Side-chain substitutions in a minibinder against a DjlA domain protein

The starting design is a helical minibinder of 67 residues that lies against a helical stretch of its target, a co-chaperone DjlA N-terminal domain-containing protein from Hyphomicrobiales. Every structure and outcome here is computed, and none is measured in a lab.

Target sequence: MMTPTDNTPDPTPGSSLALSPQAAVMFCLLAVAQADGPVCARELALIARLVDTPETGDTSSLALARDLLGAEDGLESGLVLVCAALDRARRAQAYALAADFVMLNAQITPEEMRLLDILAENFRLNPLTRAAIDTAAQIRLAPELEHYD

Starting design: SPTRDAMRRFVEALREHLAKNPGDAAEVVDVLQEFSKEDVKLIYRAYREAGGERDPVLERIFRKLLA

The predicted pose of the binder on its target:
Amino acid sequence: MMTPTDNTPDPTPGSSLALSPQAAVMFCLLAVAQADGPVCARELALIARLVDTPETGDTSSLALARDLLGAEDGLESGLVLVCAALDRARRAQAYALAADFVMLNAQITPEEMRLLDILAENFRLNPLTRAAIDTAAQIRLAPELEHYD
Amino acid sequence: SPTRDAMRRFVEALREHLAKNPGDAAEVVDVLQEFSKEDVKLIYRAYREAGGERDPVLERIFRKLLA
Repeated sequence: MMTPTDNTPDPTPGSSLALSPQAAVMFCLLAVAQADGPVCARELALIARLVDTPETGDTSSLALARDLLGAEDGLESGLVLVCAALDRARRAQAYALAADFVMLNAQITPEEMRLLDILAENFRLNPLTRAAIDTAAQIRLAPELEHYD
Repeated sequence: SPTRDAMRRFVEALREHLAKNPGDAAEVVDVLQEFSKEDVKLIYRAYREAGGERDPVLERIFRKLLA
């Protein structure tokens, strides 16, 4: 009745998946893009531009990220792998790219905003850092209507 | 404008950070150093336009970054 195996040193065997930083960033962008429906070709092209990957480049990272995101509970399990793959600085950069994607995707949806919240929470971004990233994205991507008379 | 709104929210975040962490200039410098001098000027303008009490830590940081 009481059969705790409390000192089982059974680490997860070496079949564990480890993401490259590039695959981790791709996962984050796909997660935001998929937030309110299937990812379309326009969104994939935008993602490719944001990660500055040539079309002949890292298609294995894209395929891996799509497979992970498509799994049951793929968002939650994939974000564990993303956090393992990205240090603090790279997490901030990944969030910044996701914020750029949301701003460039023409119509910001509540689902995309929720995914940005989820990323910030999982990355443990402090509120000041997040606010700076959001502001920088807005400045970089705002129309040239931001002129001061 | 969305950009001015974002800068106002950032100014509020700067003030809240220093209210919770008095004298923590290092984190404020770290986040502001990621902006160009031109963008820091715009953020400073938003800070001045928001009103409220001037924070001597923020004033010193802006003065140094805009020098």

Residues numbered above 100 are the target's, and the rest are the binder's. Along the binder's first helix, T3 meets Q138 and I139, A6 makes a backbone hydrogen bond to T135, and M7 touches I139. F10 covers L128, A131, A132 and T135, while L14 and H17 rest against L128. V31 in the second helix reaches L128 and A132, and the loop residue F35 spans A132, T135, A136 and I139. In the third helix, D39 meets I139 and R45 meets Y148. This design begins as the current lead, on which each new design is built and against which it is judged.

What does S1T/F10Y/V31I/L42I do? Predicted binding is greatly reduced, and the binder cannot be placed reliably. F10Y brings a hydroxyl to a largely nonpolar patch and V31I adds bulk beside it. Either could disturb the fit, but neither is tested alone.

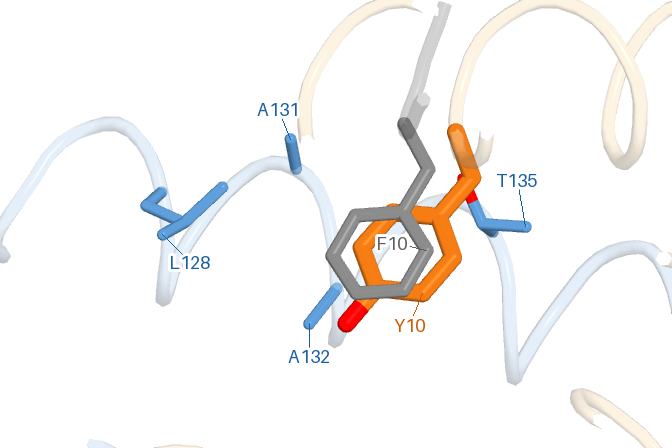
F10Y near target L128, A131, A132 and T135, with the old side chain gray, the new one orange and target residues blue. In every panel, a dashed line is a polar contact in that particular model; the text goes by what most predictions agree on, which may be fewer bonds.

How does T3S/M7F/A25R/E49A compare? It comes out behind in the prediction. Serine at position 3 gives up Q138 and I139 and only grazes L145, and the A6 hydrogen bond to T135 disappears. F7 still meets I139, while positions 25 and 49 stay off the interface. A loosened start to the first helix is a plausible cause.

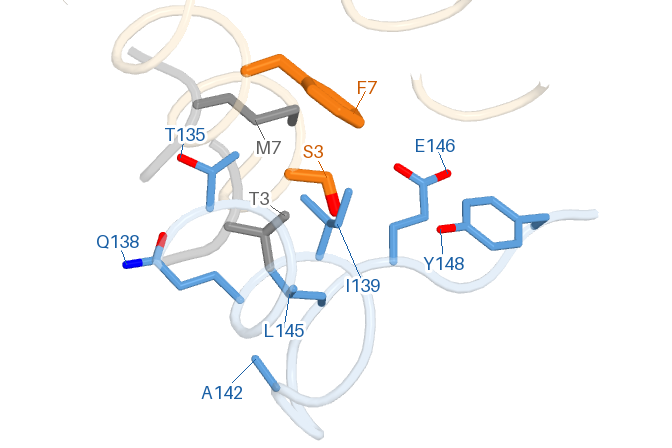
T3S and M7F near target T135, Q138, I139 and L145.

What happens with T3D alone? The modelled interaction gets weaker. Aspartate only skims Q138 and I139, the A6 hydrogen bond is lost, F10 leaves L128 and F35 leaves I139. Trading threonine's methyl and hydroxyl for a charge seems to unsettle contacts well beyond the substitution.

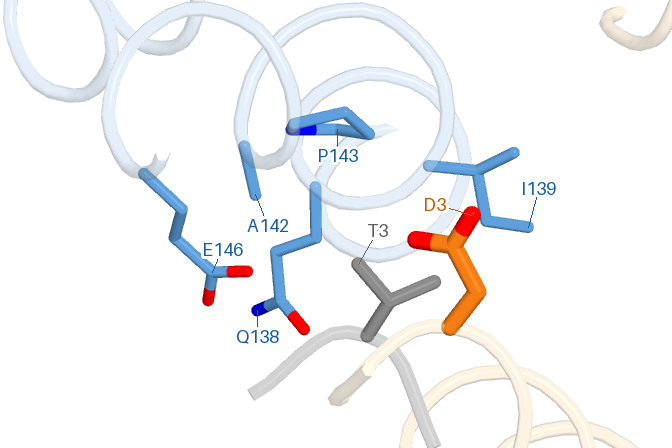
T3D near target Q138, I139 and E146.

Where does R4Q/A6G/F10Y/E27N land? It falls far behind in the prediction, with no dependable docking. R4 and E27 are marginal contacts in the current lead, whereas A6 and F10 are central. Glycine may destabilize the helix and tyrosine may suit the patch poorly, but their effects cannot be separated.

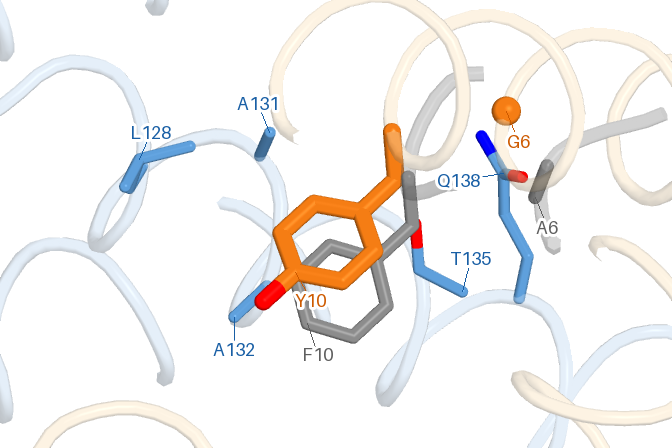
F10Y and A6G near target L128, A131, A132, T135 and Q138.

What follows from L14Y, further along the first helix? The design is predicted to bind much worse. Leucine rests against L128, but with tyrosine the binder's position becomes uncertain. This spot probably favors a moderately sized aliphatic side chain over a large ring with a polar tip.

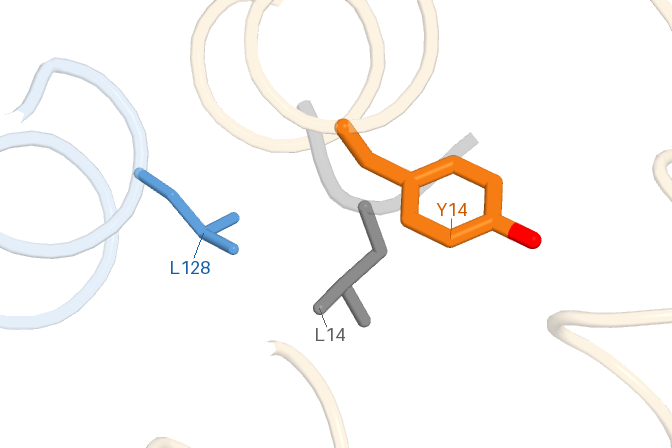
L14Y beside target L128.

How does F10K fare? The modelled interaction gets far weaker, and no trustworthy arrangement emerges. Phenylalanine covers L128, A131, A132 and T135, none of which offers an opposite charge to lysine. Burying a charge there would likely be costly.

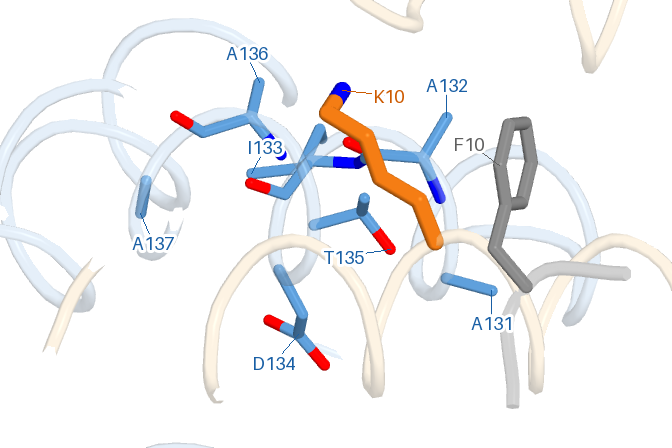
F10K laid onto the current lead's pose, near target A131, A132, D134 and T135.

What about F10Y/L14E/F35L/L42W? Predicted binding is sharply reduced, leaving the complex poorly defined. Three nonpolar contact residues change together: position 10 gains a hydroxyl, position 14 gains a charge and position 35 loses its ring. Any of these, or the bulky tryptophan at the rim, could contribute.

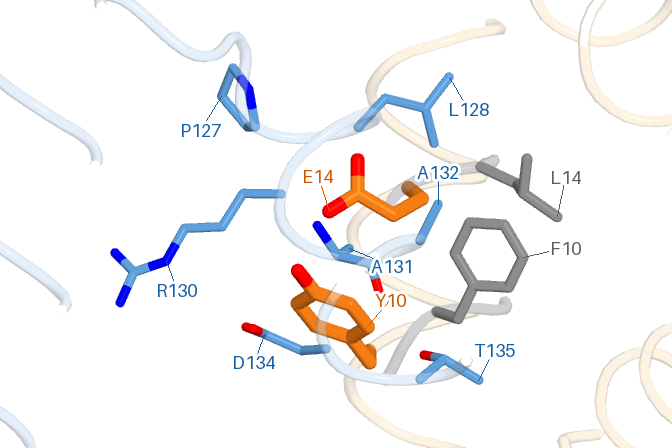
F10Y and L14E laid onto the current lead's pose, near target L128, A131, A132 and T135.

What does F10L do? Predicted binding is improved, and this design becomes the current lead. Leucine keeps A131, A132 and T135 but releases L128, which A13 now meets. A6 settles against T135, although T3 loses I139. A smaller side chain that is still nonpolar may let the first helix sit more snugly over the target's alanines.

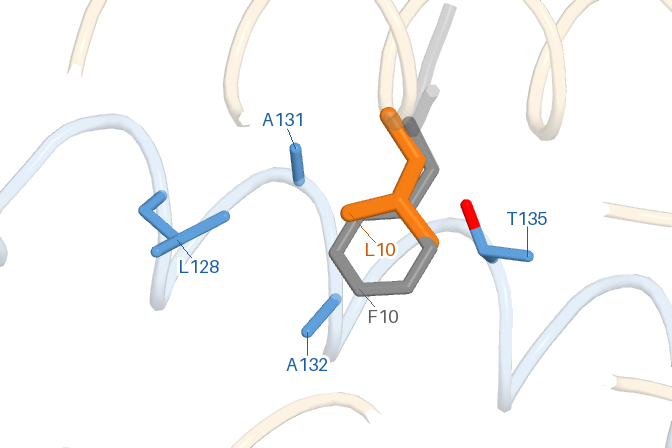
F10L near target L128, A131, A132 and T135.

With F10L carried forward, how does T3E/R4W/L10Y/V28L compare? It is predicted to bind far worse and finds no reliable seat on the target. Every design with Y10 has fared badly, which casts suspicion on tyrosine, though it always comes with other substitutions. Here T3E also places an acid where T3D was unfavorable.

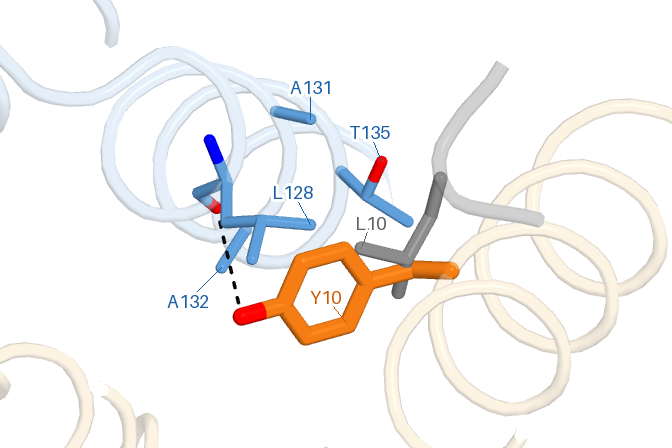
L10Y near target L128, A131, A132 and T135.

What is the effect of P2R/D39A/L42R/K64R? The modelled interaction gets stronger, and all four substitutions join the current lead. Where proline only brushed Q138, R2 reaches I108 in a target loop, and T3 gains a hydrogen bond to Q138. In the third helix, A39 retains little contact with I139, and R42 lightly touches I139 and E146. M7 slips off I139, and R64 stays clear of the target. In this design R4 also hydrogen-bonds to the backbone of D149. The added positive charge may suit the target's acidic tail, but no single substitution can take the credit.

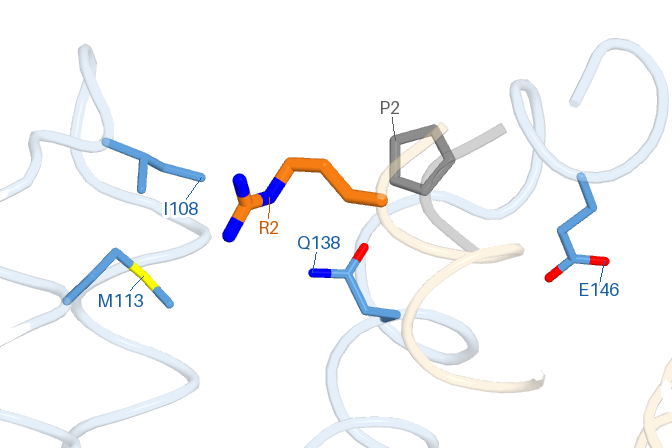
P2R near target I108, M113, Q138 and E146.

Does K37R, in the third helix, make a difference? Predicted binding is essentially unchanged, so the current lead stays. Neither side chain makes a lasting contact with the target, and the charge is the same.

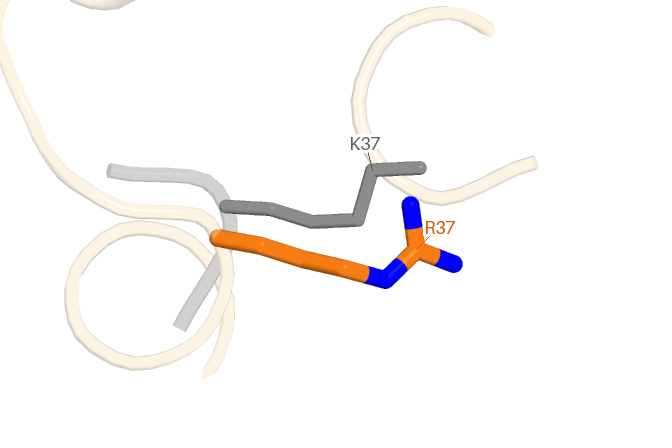
K37R, with no target residue close enough to be drawn.

How does R4L/A6V/L10F/F35L turn out? It comes out far behind in the prediction. L4 loses the hydrogen bond to D149, and L35 keeps only A132 from the broad patch that F35 covers. V6 and F10 hold their predecessors' contacts, but A13 leaves L128. New contacts appear, including a hydrogen bond from E27 to N126, without making up the difference. The losses at positions 4 and 35 and the reversal of F10L are all plausible contributors.

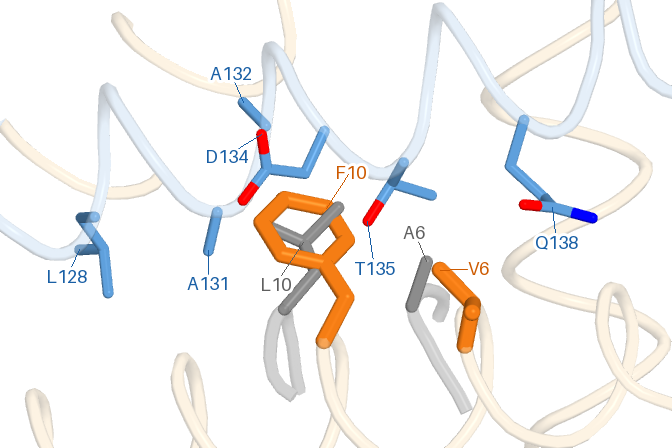
L10F and A6V near target L128, A131, A132, T135 and Q138.

What comes of S1R/M7I/E27S/V31Y? Predicted binding is heavily reduced, and the binder's placement is uncertain. Of the replaced residues, only V31 has a firm contact, with L128. Crowding by the much larger tyrosine is therefore a reasonable guess.

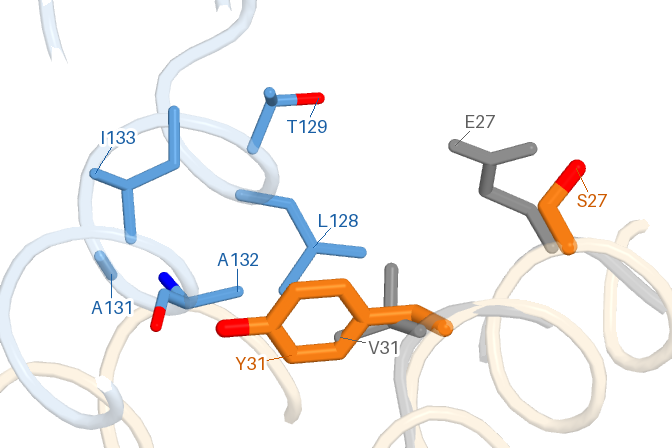
V31Y and E27S laid onto the current lead's pose, near target L128, T129 and A132.

What does M7I do by itself? The design is predicted to bind about as well as the current lead and is not kept. Methionine grazes T135, and isoleucine grazes T135 and I139. This suggests that the previous design's drop involves its other substitutions.

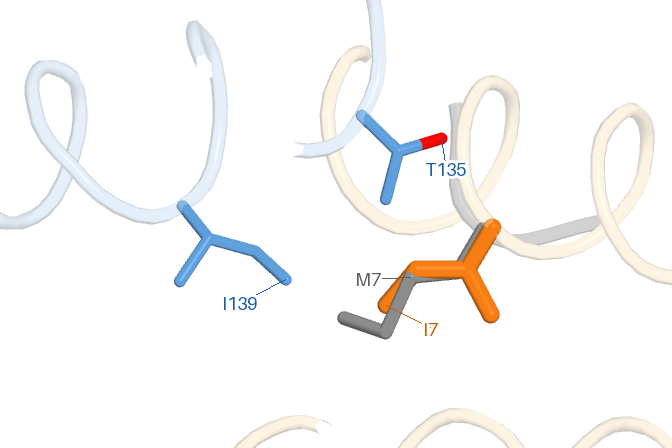
M7I near target T135 and I139.

How does S1Y/T3N/R4H/A6S, at the binder's amino end, perform? The modelled interaction gets much weaker. N3 and H4 lose steady contact, removing their positions' hydrogen bonds to Q138 and D149. Y1 finds L145, M7 regains I139, and S6 keeps the backbone bond to T135 while adding a hydrogen bond to Q138. These gains apparently cannot replace what T3 and R4 provide, although no substitution is isolated.

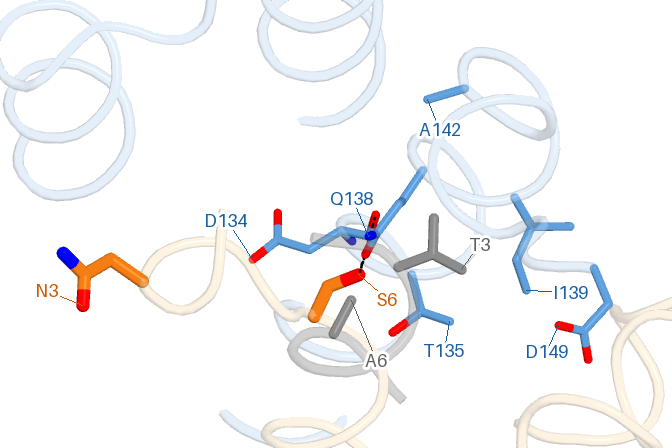
A6S and T3N near target D134, T135, Q138 and D149.

Where does E27M, in the second helix, leave things? It comes out roughly level in the prediction and is not carried forward. Methionine lies against N126 and L128, where glutamate only skimmed L128, and M7 regains I139. However, T3 loses its hydrogen bond to Q138, so the gains and the loss may cancel.

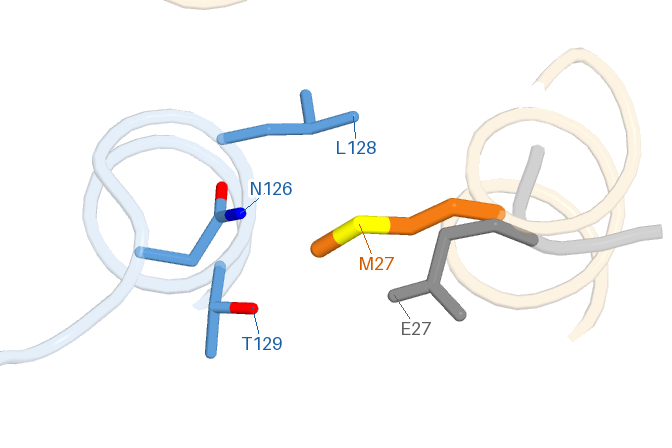
E27M near target N126, L128 and T129.

What happens with F35G in the loop? The design is predicted to bind far worse, with no settled position on the target. Glycine removes the ring that spans A132, T135, A136 and I139. Lost nonpolar contact is the likely cause, perhaps compounded by a more flexible loop.

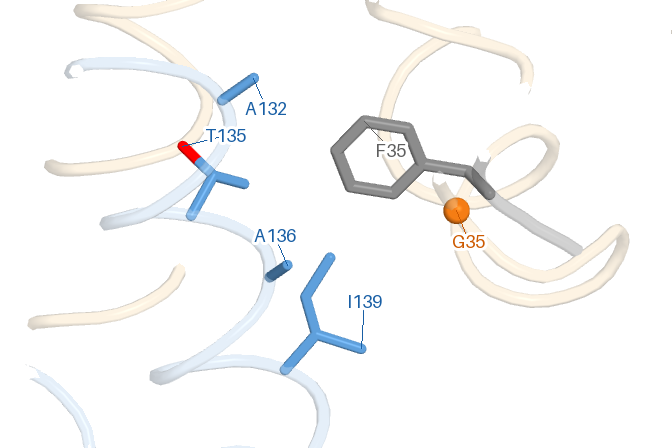
F35G near target A132, T135, A136 and I139.

The best design overall carries P2R/F10L/D39A/L42R/K64R and is predicted to bind far better than the start, with a confidently modelled interface.

Final design: SRTRDAMRRLVEALREHLAKNPGDAAEVVDVLQEFSKEAVKRIYRAYREAGGERDPVLERIFRRLLA

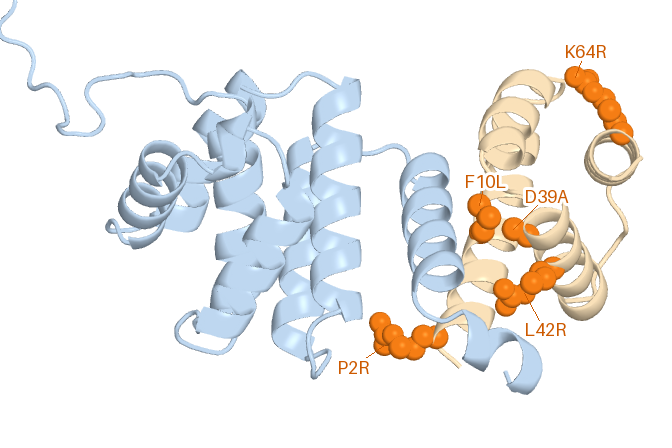
The whole final complex, with the target pale blue, the binder pale orange and the side chains that differ from the start as orange spheres.

The predictions favor a binder that covers the target's mostly nonpolar helical face, from L128 to I139, with closely fitting hydrophobic side chains. Position 10 does best with leucine among the residues tried, and position 35 with the broad ring of phenylalanine. A small alanine at position 6 lies close to T135, while A13, L14, H17 and V31 gather around L128. At the edge, the favored design has T3 hydrogen-bonded to Q138 and arginines at positions 2 and 4 reaching I108 and D149, though the arginines' individual worth is untested.

The predictions argue against lysine at position 10, tyrosine at 14, aspartate at 3 and glycine at 35. Tyrosine at 10 or 31 is also suspect, on the weaker evidence of combined substitutions. M7I, E27M and K37R are tolerated but bring no predicted gain.